Nanobody variants against a streptococcal DUF4649 family protein

The starting design is a nanobody (VHH) that lies against a mostly helical face of a DUF4649 family protein from Streptococcus, using all three CDRs and part of its framework. All structures and binding outcomes here are predicted, not measured.

Target sequence: MYELHYTDSYKIDRSLTFEQYSDLTRQFLGCLAIPDYLKVTSFTFNGEELGFQGTLGDVYNFISSDSFPKT

Starting design: EVQLVESGGGLVQPGGSLRLSCAASGFGIIILITGWFRQAPGQEREFVALIIASSGYTDYEDSAKGRFTISRDNAKNTVYLQMNSLKPEDTGVYFCAAVASNLENGRGGRYWGQGTQVTVSS

This is the structural model for those sequences.
Amino acid sequence: MYELHYTDSYKIDRSLTFEQYSDLTRQFLGCLAIPDYLKVTSFTFNGEELGFQGTLGDVYNFISSDSFPKT
Amino acid sequence: EVQLVESGGGLVQPGGSLRLSCAASGFGIIILITGWFRQAPGQEREFVALIIASSGYTDYEDSAKGRFTISRDNAKNTVYLQMNSLKPEDTGVYFCAAVASNLENGRGGRYWGQGTQVTVSS
């Protein structure tokens, strides 16, 4: 299970959860109605931090890498 | 600044086949993920298939498994959706979508094509 936390335009903490890698990739390819410039505050896999730093716009490359954990 | 050009849509009888193409162009970019969504009138856009360029990982919605094949020609930066055993339920506008990163800064962006009509009718 993946959890992605970000701060929205109103400085409110928001989260997205994905059970499988397929759910994550389908969502980021399809429609993520959230501005790409918003800062990611946490990105975990099965509760463990993945060490991601950046914005939602930086997530695409991170999840596409061969080293990214997949279920 | 990525441009996606779809082609290959058309009218076909049930049980027929079509091959959709999505040609990606853009200076200084790497395509990371490419896929297809479809939208029937009055319906929400639905996921069909995707391919991850680096690994060749593919994913299909349940009704497409065994009938559709997504593939990528690395030399042409083109992704294909081979659709076999087509059913009237497959009718809709098929949109290509891609995630690309900029070679200079690594930042990604998401892009959509204009859509190509697929009609399966007897």

Numbering is sequential along each chain and follows no antibody scheme. Target L29 sits among binder I33, F37, L50, A97, V99 and R110, while target R26 rests against binder F47 and L50 and forms a salt bridge with binder D59. Binder I52 and Y57 cover target Y21, and binder L32, V99 and R110 meet target Y60. Each variant is made from the baseline, meaning the best design so far, and is compared with it.

Variant 1. L32Q replaces a CDR1 leucine that touches target Y60 and N61. Predicted binding remains comparable, and the baseline stays. The glutamine loses target Y60 but hydrogen-bonds to target N61, so a polar contact may be making up for a hydrophobic one.

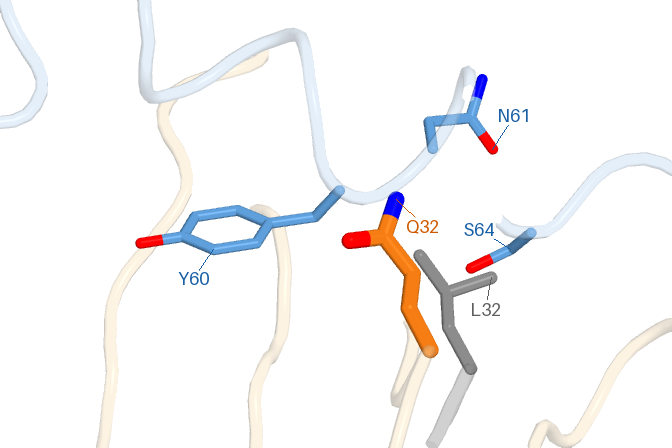
Binder L32Q near target Y60, N61 and S64, with the old side chain in gray, the new one in orange and target residues in blue. The close-ups each come from a single predicted structure, whose polar contacts are dashed; some don't hold up in repeat predictions, and the text doesn't count them.

Variant 2. L50D puts an acid in place of the CDR2 leucine that lies against target T25, R26 and L29. Binding drops in the model, so L50 is retained. No reliable pose emerges, but burying a charge beside target L29 is probably costly.

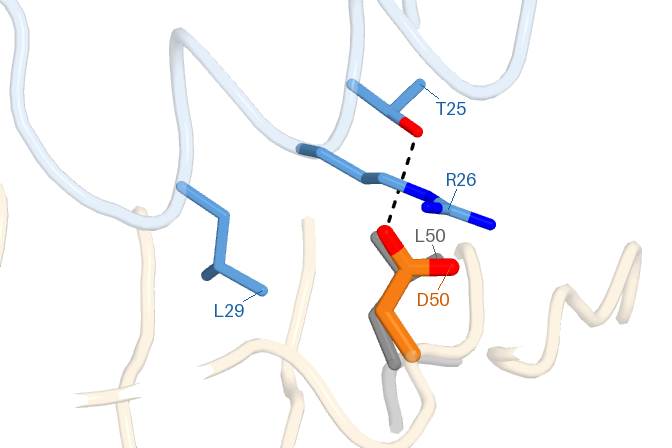
Binder L50D with target T25, R26 and L29.

Variant 3. L50V, I52L and S55K alter CDR2, where L50 meets target T25, R26 and L29, I52 meets target Y21, and S55 grazes target D66. The complex is predicted to be less stable, and the set is dropped. The binder's placement is uncertain. Valine may be too short to fill the space of L50, though the three effects cannot be separated.

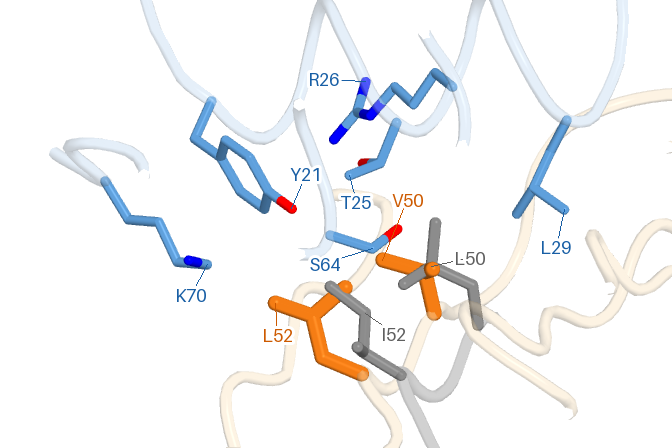
Binder I52L and L50V with target Y21, T25, R26, L29 and S64.

Variant 4. G109S adds a side chain to a CDR3 glycine that only brushes target Y60. Taken on its own, it appears to favor binding in the prediction, and it joins the baseline. The serine makes no lasting target contact; elsewhere, binder I52 gains target S64 and binder R110 loses target C31. These shifts do not clearly explain the result, although serine may restrict the loop's flexibility.

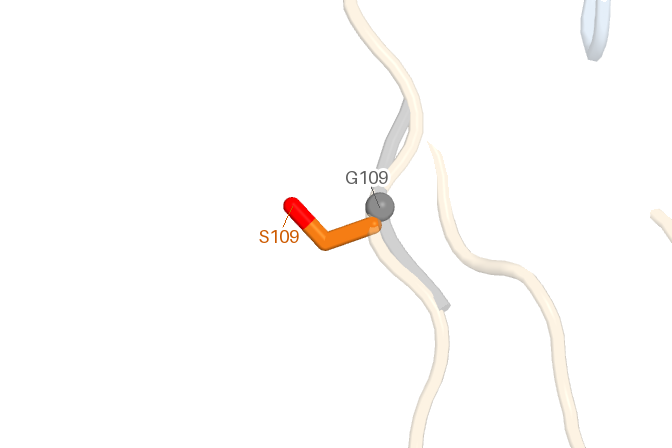
Binder G109S, with no target residue close enough to be drawn.

Variant 5. I30R in CDR1 accompanies S101M and N105T in CDR3. Of the old residues, only S101 steadily engages the target, through a hydrogen bond to its N61. Relative to the baseline, the set makes a better predicted binder, and all three are carried forward. M101 now leans against target N61, while R30 and T105 have no steady partner. The contacts do not reveal which substitution helps.

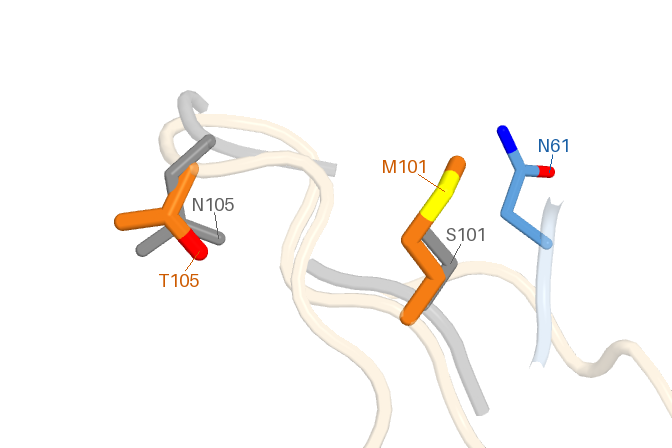
Binder S101M and N105T with target N61.

Variant 6. Y57F, R107I and G108D change a CDR2 tyrosine touching target Y21, a CDR3 arginine touching target G57, and a glycine whose backbone hydrogen-bonds to that of the same G57. Affinity is expected to decrease sharply, and none is kept. The model gives no dependable pose. One possibility is that aspartate crowds the close backbone approach that glycine allows.

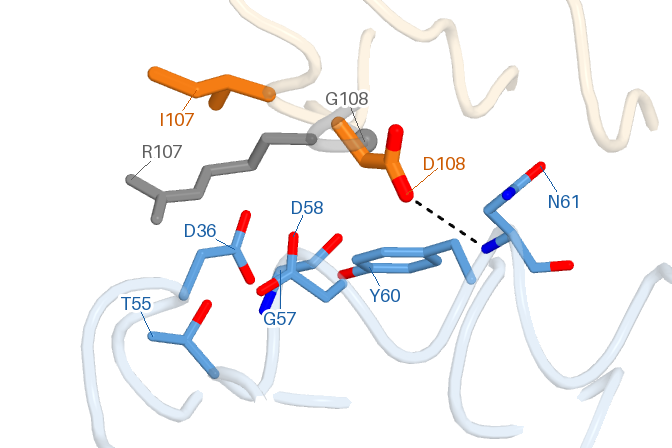
Binder G108D and R107I with target D36, G57, D58 and Y60.

Variant 7. L32F and V99L enlarge two binder residues that touch target Y60, with the CDR1 leucine also reaching target N61. Predicted binding improves greatly, and both enter the baseline. F32 keeps the same partners, L99 spans target F28, L29 and Y60, and binder I33 gains target I63 and S64. Fuller hydrophobic packing probably outweighs what is lost: the contacts of binder M101 with target N61 and binder R107 with target G57, and the backbone hydrogen bond from binder G108. Neither substitution is tested alone.

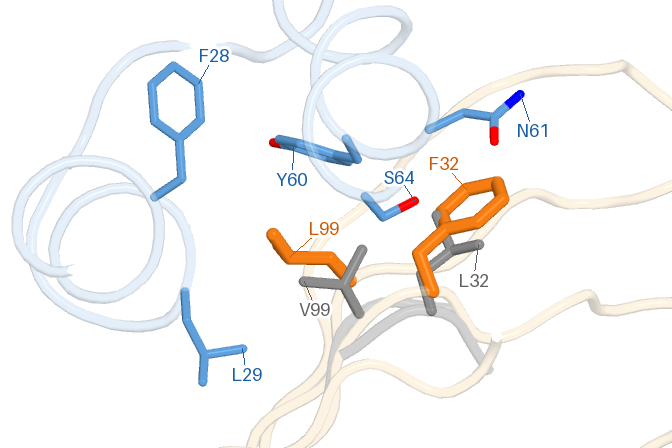
Binder L32F and V99L with target F28, L29, Y60, N61 and S64.

Variant 8. I52V trims the CDR2 isoleucine that touches target Y21 and S64. Binding holds steady in the model, and the baseline keeps I52. The valine retains target S64 but loses Y21, while binder I33 trades target S64 for T25. The loss may matter little because binder Y57 still covers target Y21.

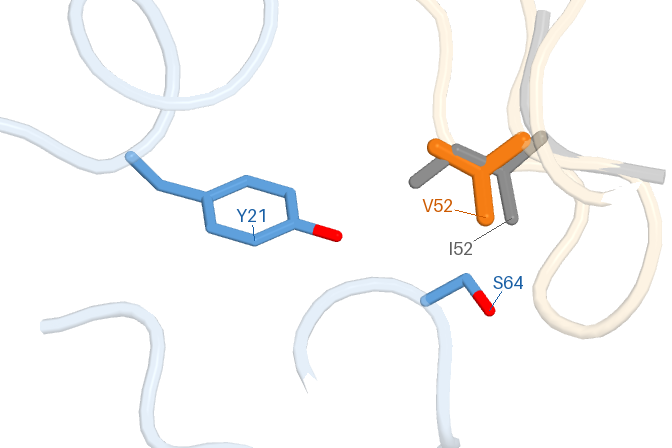
Binder I52V with target Y21 and S64.

Variant 9. R30S, I33L and I52Y span CDR1 and CDR2. R30 skims target N61, I33 contacts target L29, I63 and S64, and I52 contacts target Y21 and S64. The modelled complex is far less stable, so the baseline stands. With no trustworthy pose the cause is open, but a reshaped side chain at 33 or a bulky ring at 52 could spoil the fit against the helices.

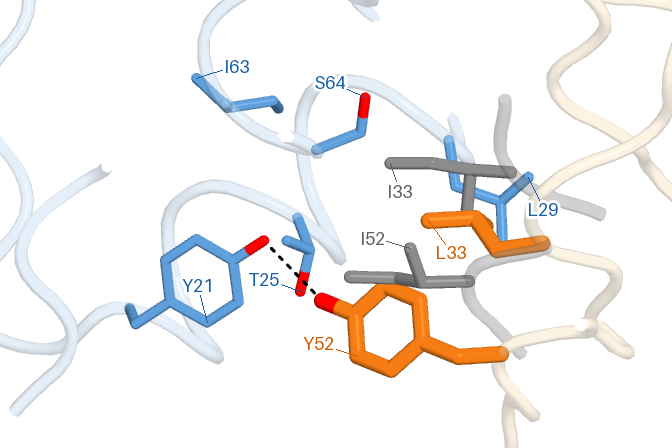
Binder I33L and I52Y with target Y21, T25, L29, I63 and S64.

Variant 10. F32E, D59Q and R110M affect all three CDRs. F32 lies against target Y60 and N61, and D59 pairs with target R26. R110 touches target L29 and hydrogen-bonds to the backbone of target F28 and L32. The result is a far poorer predicted binder than the baseline and is set aside. Its pose is unresolved, but removing an aromatic ring, a salt bridge and arginine's hydrogen-bond donors could each contribute.

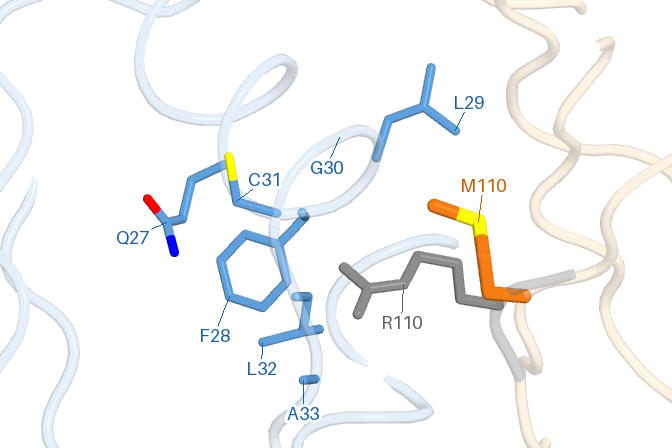
Binder R110M with target residues Q27 through A33.

Variant 11. L99F puts a ring in place of the CDR3 leucine that contacts target F28, L29 and Y60. Affinity is expected to fall steeply, and L99 stays. Of those partners, the phenylalanine keeps only Y60. Binder F32 loses target Y60 and binder I33 loses target I63 and S64, although binder R110 gains a hydrogen bond to the backbone of target L29. The ring seems too bulky for the site and may unseat its neighbors.

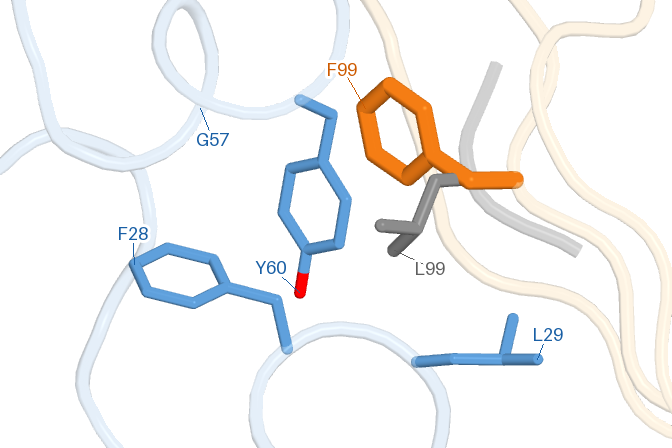
Binder L99F with target F28, L29, G57 and Y60.

Variant 12. S54T changes the CDR2 serine that hydrogen-bonds to the backbone of target S64, and L99V shortens the leucine beside target F28, L29 and Y60. Computed binding deteriorates greatly, and neither is adopted. T54 preserves the hydrogen bond, whereas V99 no longer reaches target F28, and binder I33 loses target I63 and S64. This suggests that valine underfills the site, though a cost from threonine is not excluded.

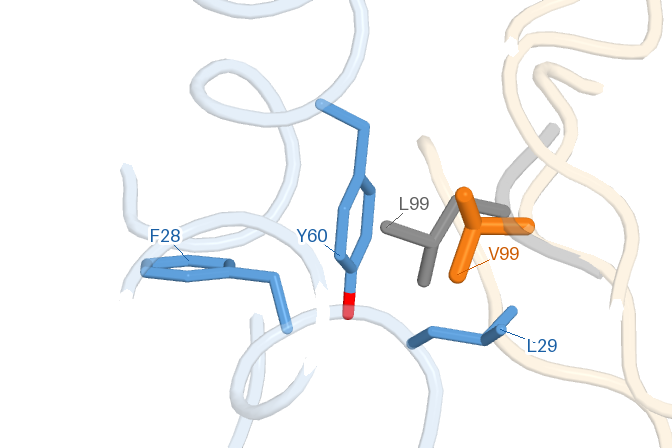
Binder L99V with target F28, L29 and Y60.

Variant 13. R110L replaces the CDR3 arginine that rests on target L29 and hydrogen-bonds to the backbone of target F28 and L32. By itself, it appears to strongly disfavor binding in the model, so R110 remains. The leucine touches target L29 and C31, but its side chain cannot form hydrogen bonds. Binder W112 also loses target G30, and binder I33 loses target I63 and S64. The arginine probably anchors the binder in a way that hydrophobic contact cannot replace.

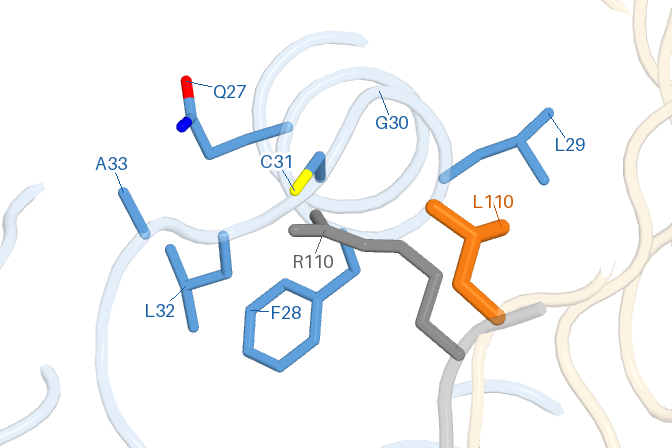
Binder R110L with target residues Q27 through A33.

Variant 14. F32L and L50T shrink the CDR1 residue on target Y60 and N61 and the CDR2 residue on target T25, R26 and L29. Modelled binding drops sharply, and the baseline is unchanged. The restored leucine keeps the same partners, but T50 only grazes target T25 and L29. Binder I33 loses target L29, while binder M101 regains target N61. Looser packing around target L29 is a likely cause, consistent with variants 2 and 3, though losing the ring may also count.

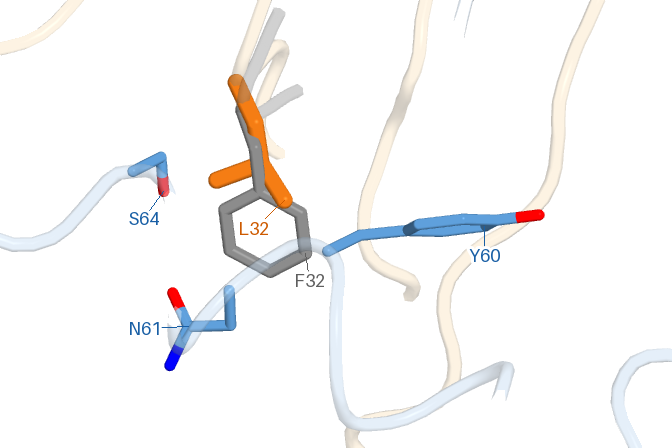
Binder F32L with target Y60, N61 and S64.

Variant 15. S54R, D59K and G108I replace the serine bonded to the backbone of target S64, the aspartate paired with target R26, and a glycine lightly touching target D36, G57 and Y60. The complex is predicted to be far less stable, and the set is discarded. No pose can be assigned with confidence. Lysine may repel target R26, and the other two larger side chains may not fit.

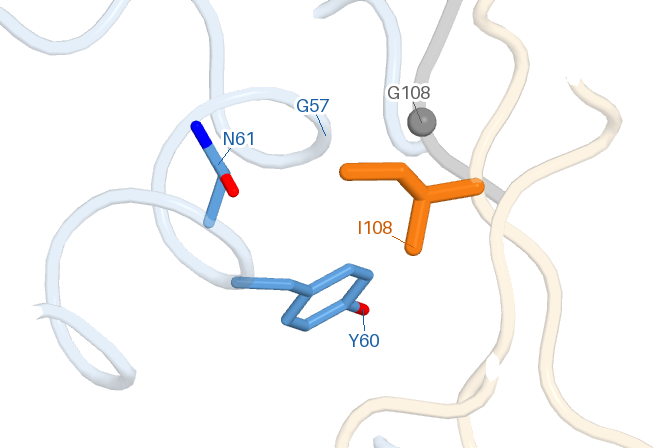
Binder G108I with target G57, Y60 and N61.

Variant 16. A98M, L99Y and R110W add bulk to CDR3. A98 brushes target L29, L99 contacts target F28, L29 and Y60, and R110 touches target L29 while bonding to the nearby backbone. Affinity is expected to decrease greatly, and none is carried forward. The new contacts are uncertain, but the result is consistent with the costs of a ring at 99 and of losing R110 in variants 11 and 13.

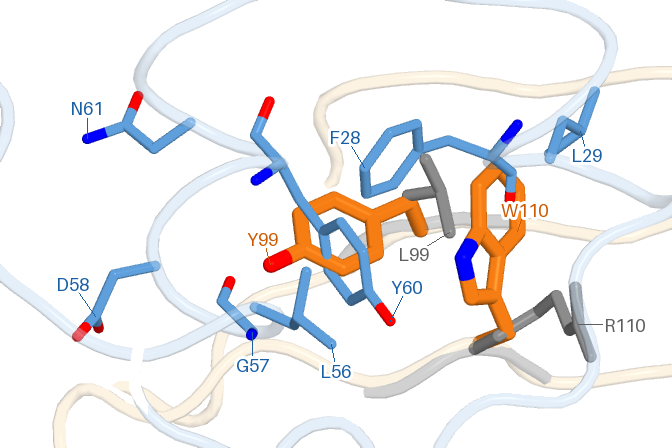
Binder R110W and L99Y, overlaid on the baseline pose, with target F28, L29, G57, Y60 and N61.

The best design overall is variant 7, which carries I30R, L32F, V99L, S101M, N105T and G109S and is predicted to bind far better than the start. Its interface is modelled with confidence and includes a salt bridge between binder R107 and target D36.

Final design: EVQLVESGGGLVQPGGSLRLSCAASGFGIRIFITGWFRQAPGQEREFVALIIASSGYTDYEDSAKGRFTISRDNAKNTVYLQMNSLKPEDTGVYFCAALAMNLETGRGSRYWGQGTQVTVSS

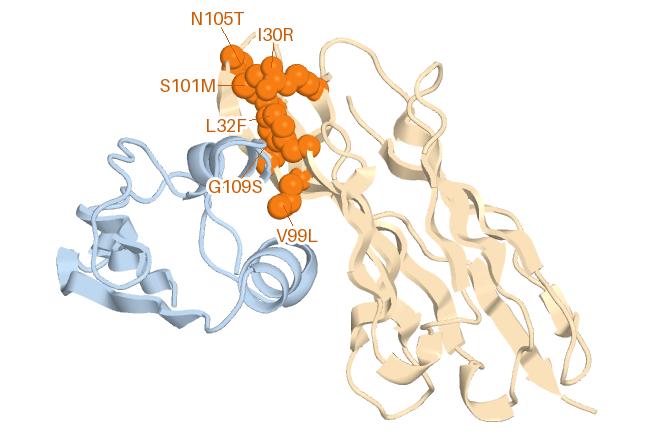
The whole final complex, with the target in pale blue, the binder in pale orange and side chains that differ from the start as orange spheres.

Against this target, the predictions favor closely fitted hydrophobic side chains around its F28, L29 and Y60. On the binder, that means leucine at 99, leucine at 50 and isoleucine at 33, with phenylalanine at 32 favored in combination with L99. They also favor polar anchors around this patch, most clearly arginine at 110 for the target backbone. Aspartate at 59 for target R26, a small hydrogen-bond donor at 54 and glycine at 108 look worth keeping, although, as at 33, the evidence comes only from combined substitutions. Serine is preferred to glycine at 109, and position 52 accepts isoleucine or valine. The predictions argue against an aromatic or shorter residue at 99, a charged or smaller residue at 50, a hydrophobic replacement for R110 and, less certainly, a positive charge facing target R26.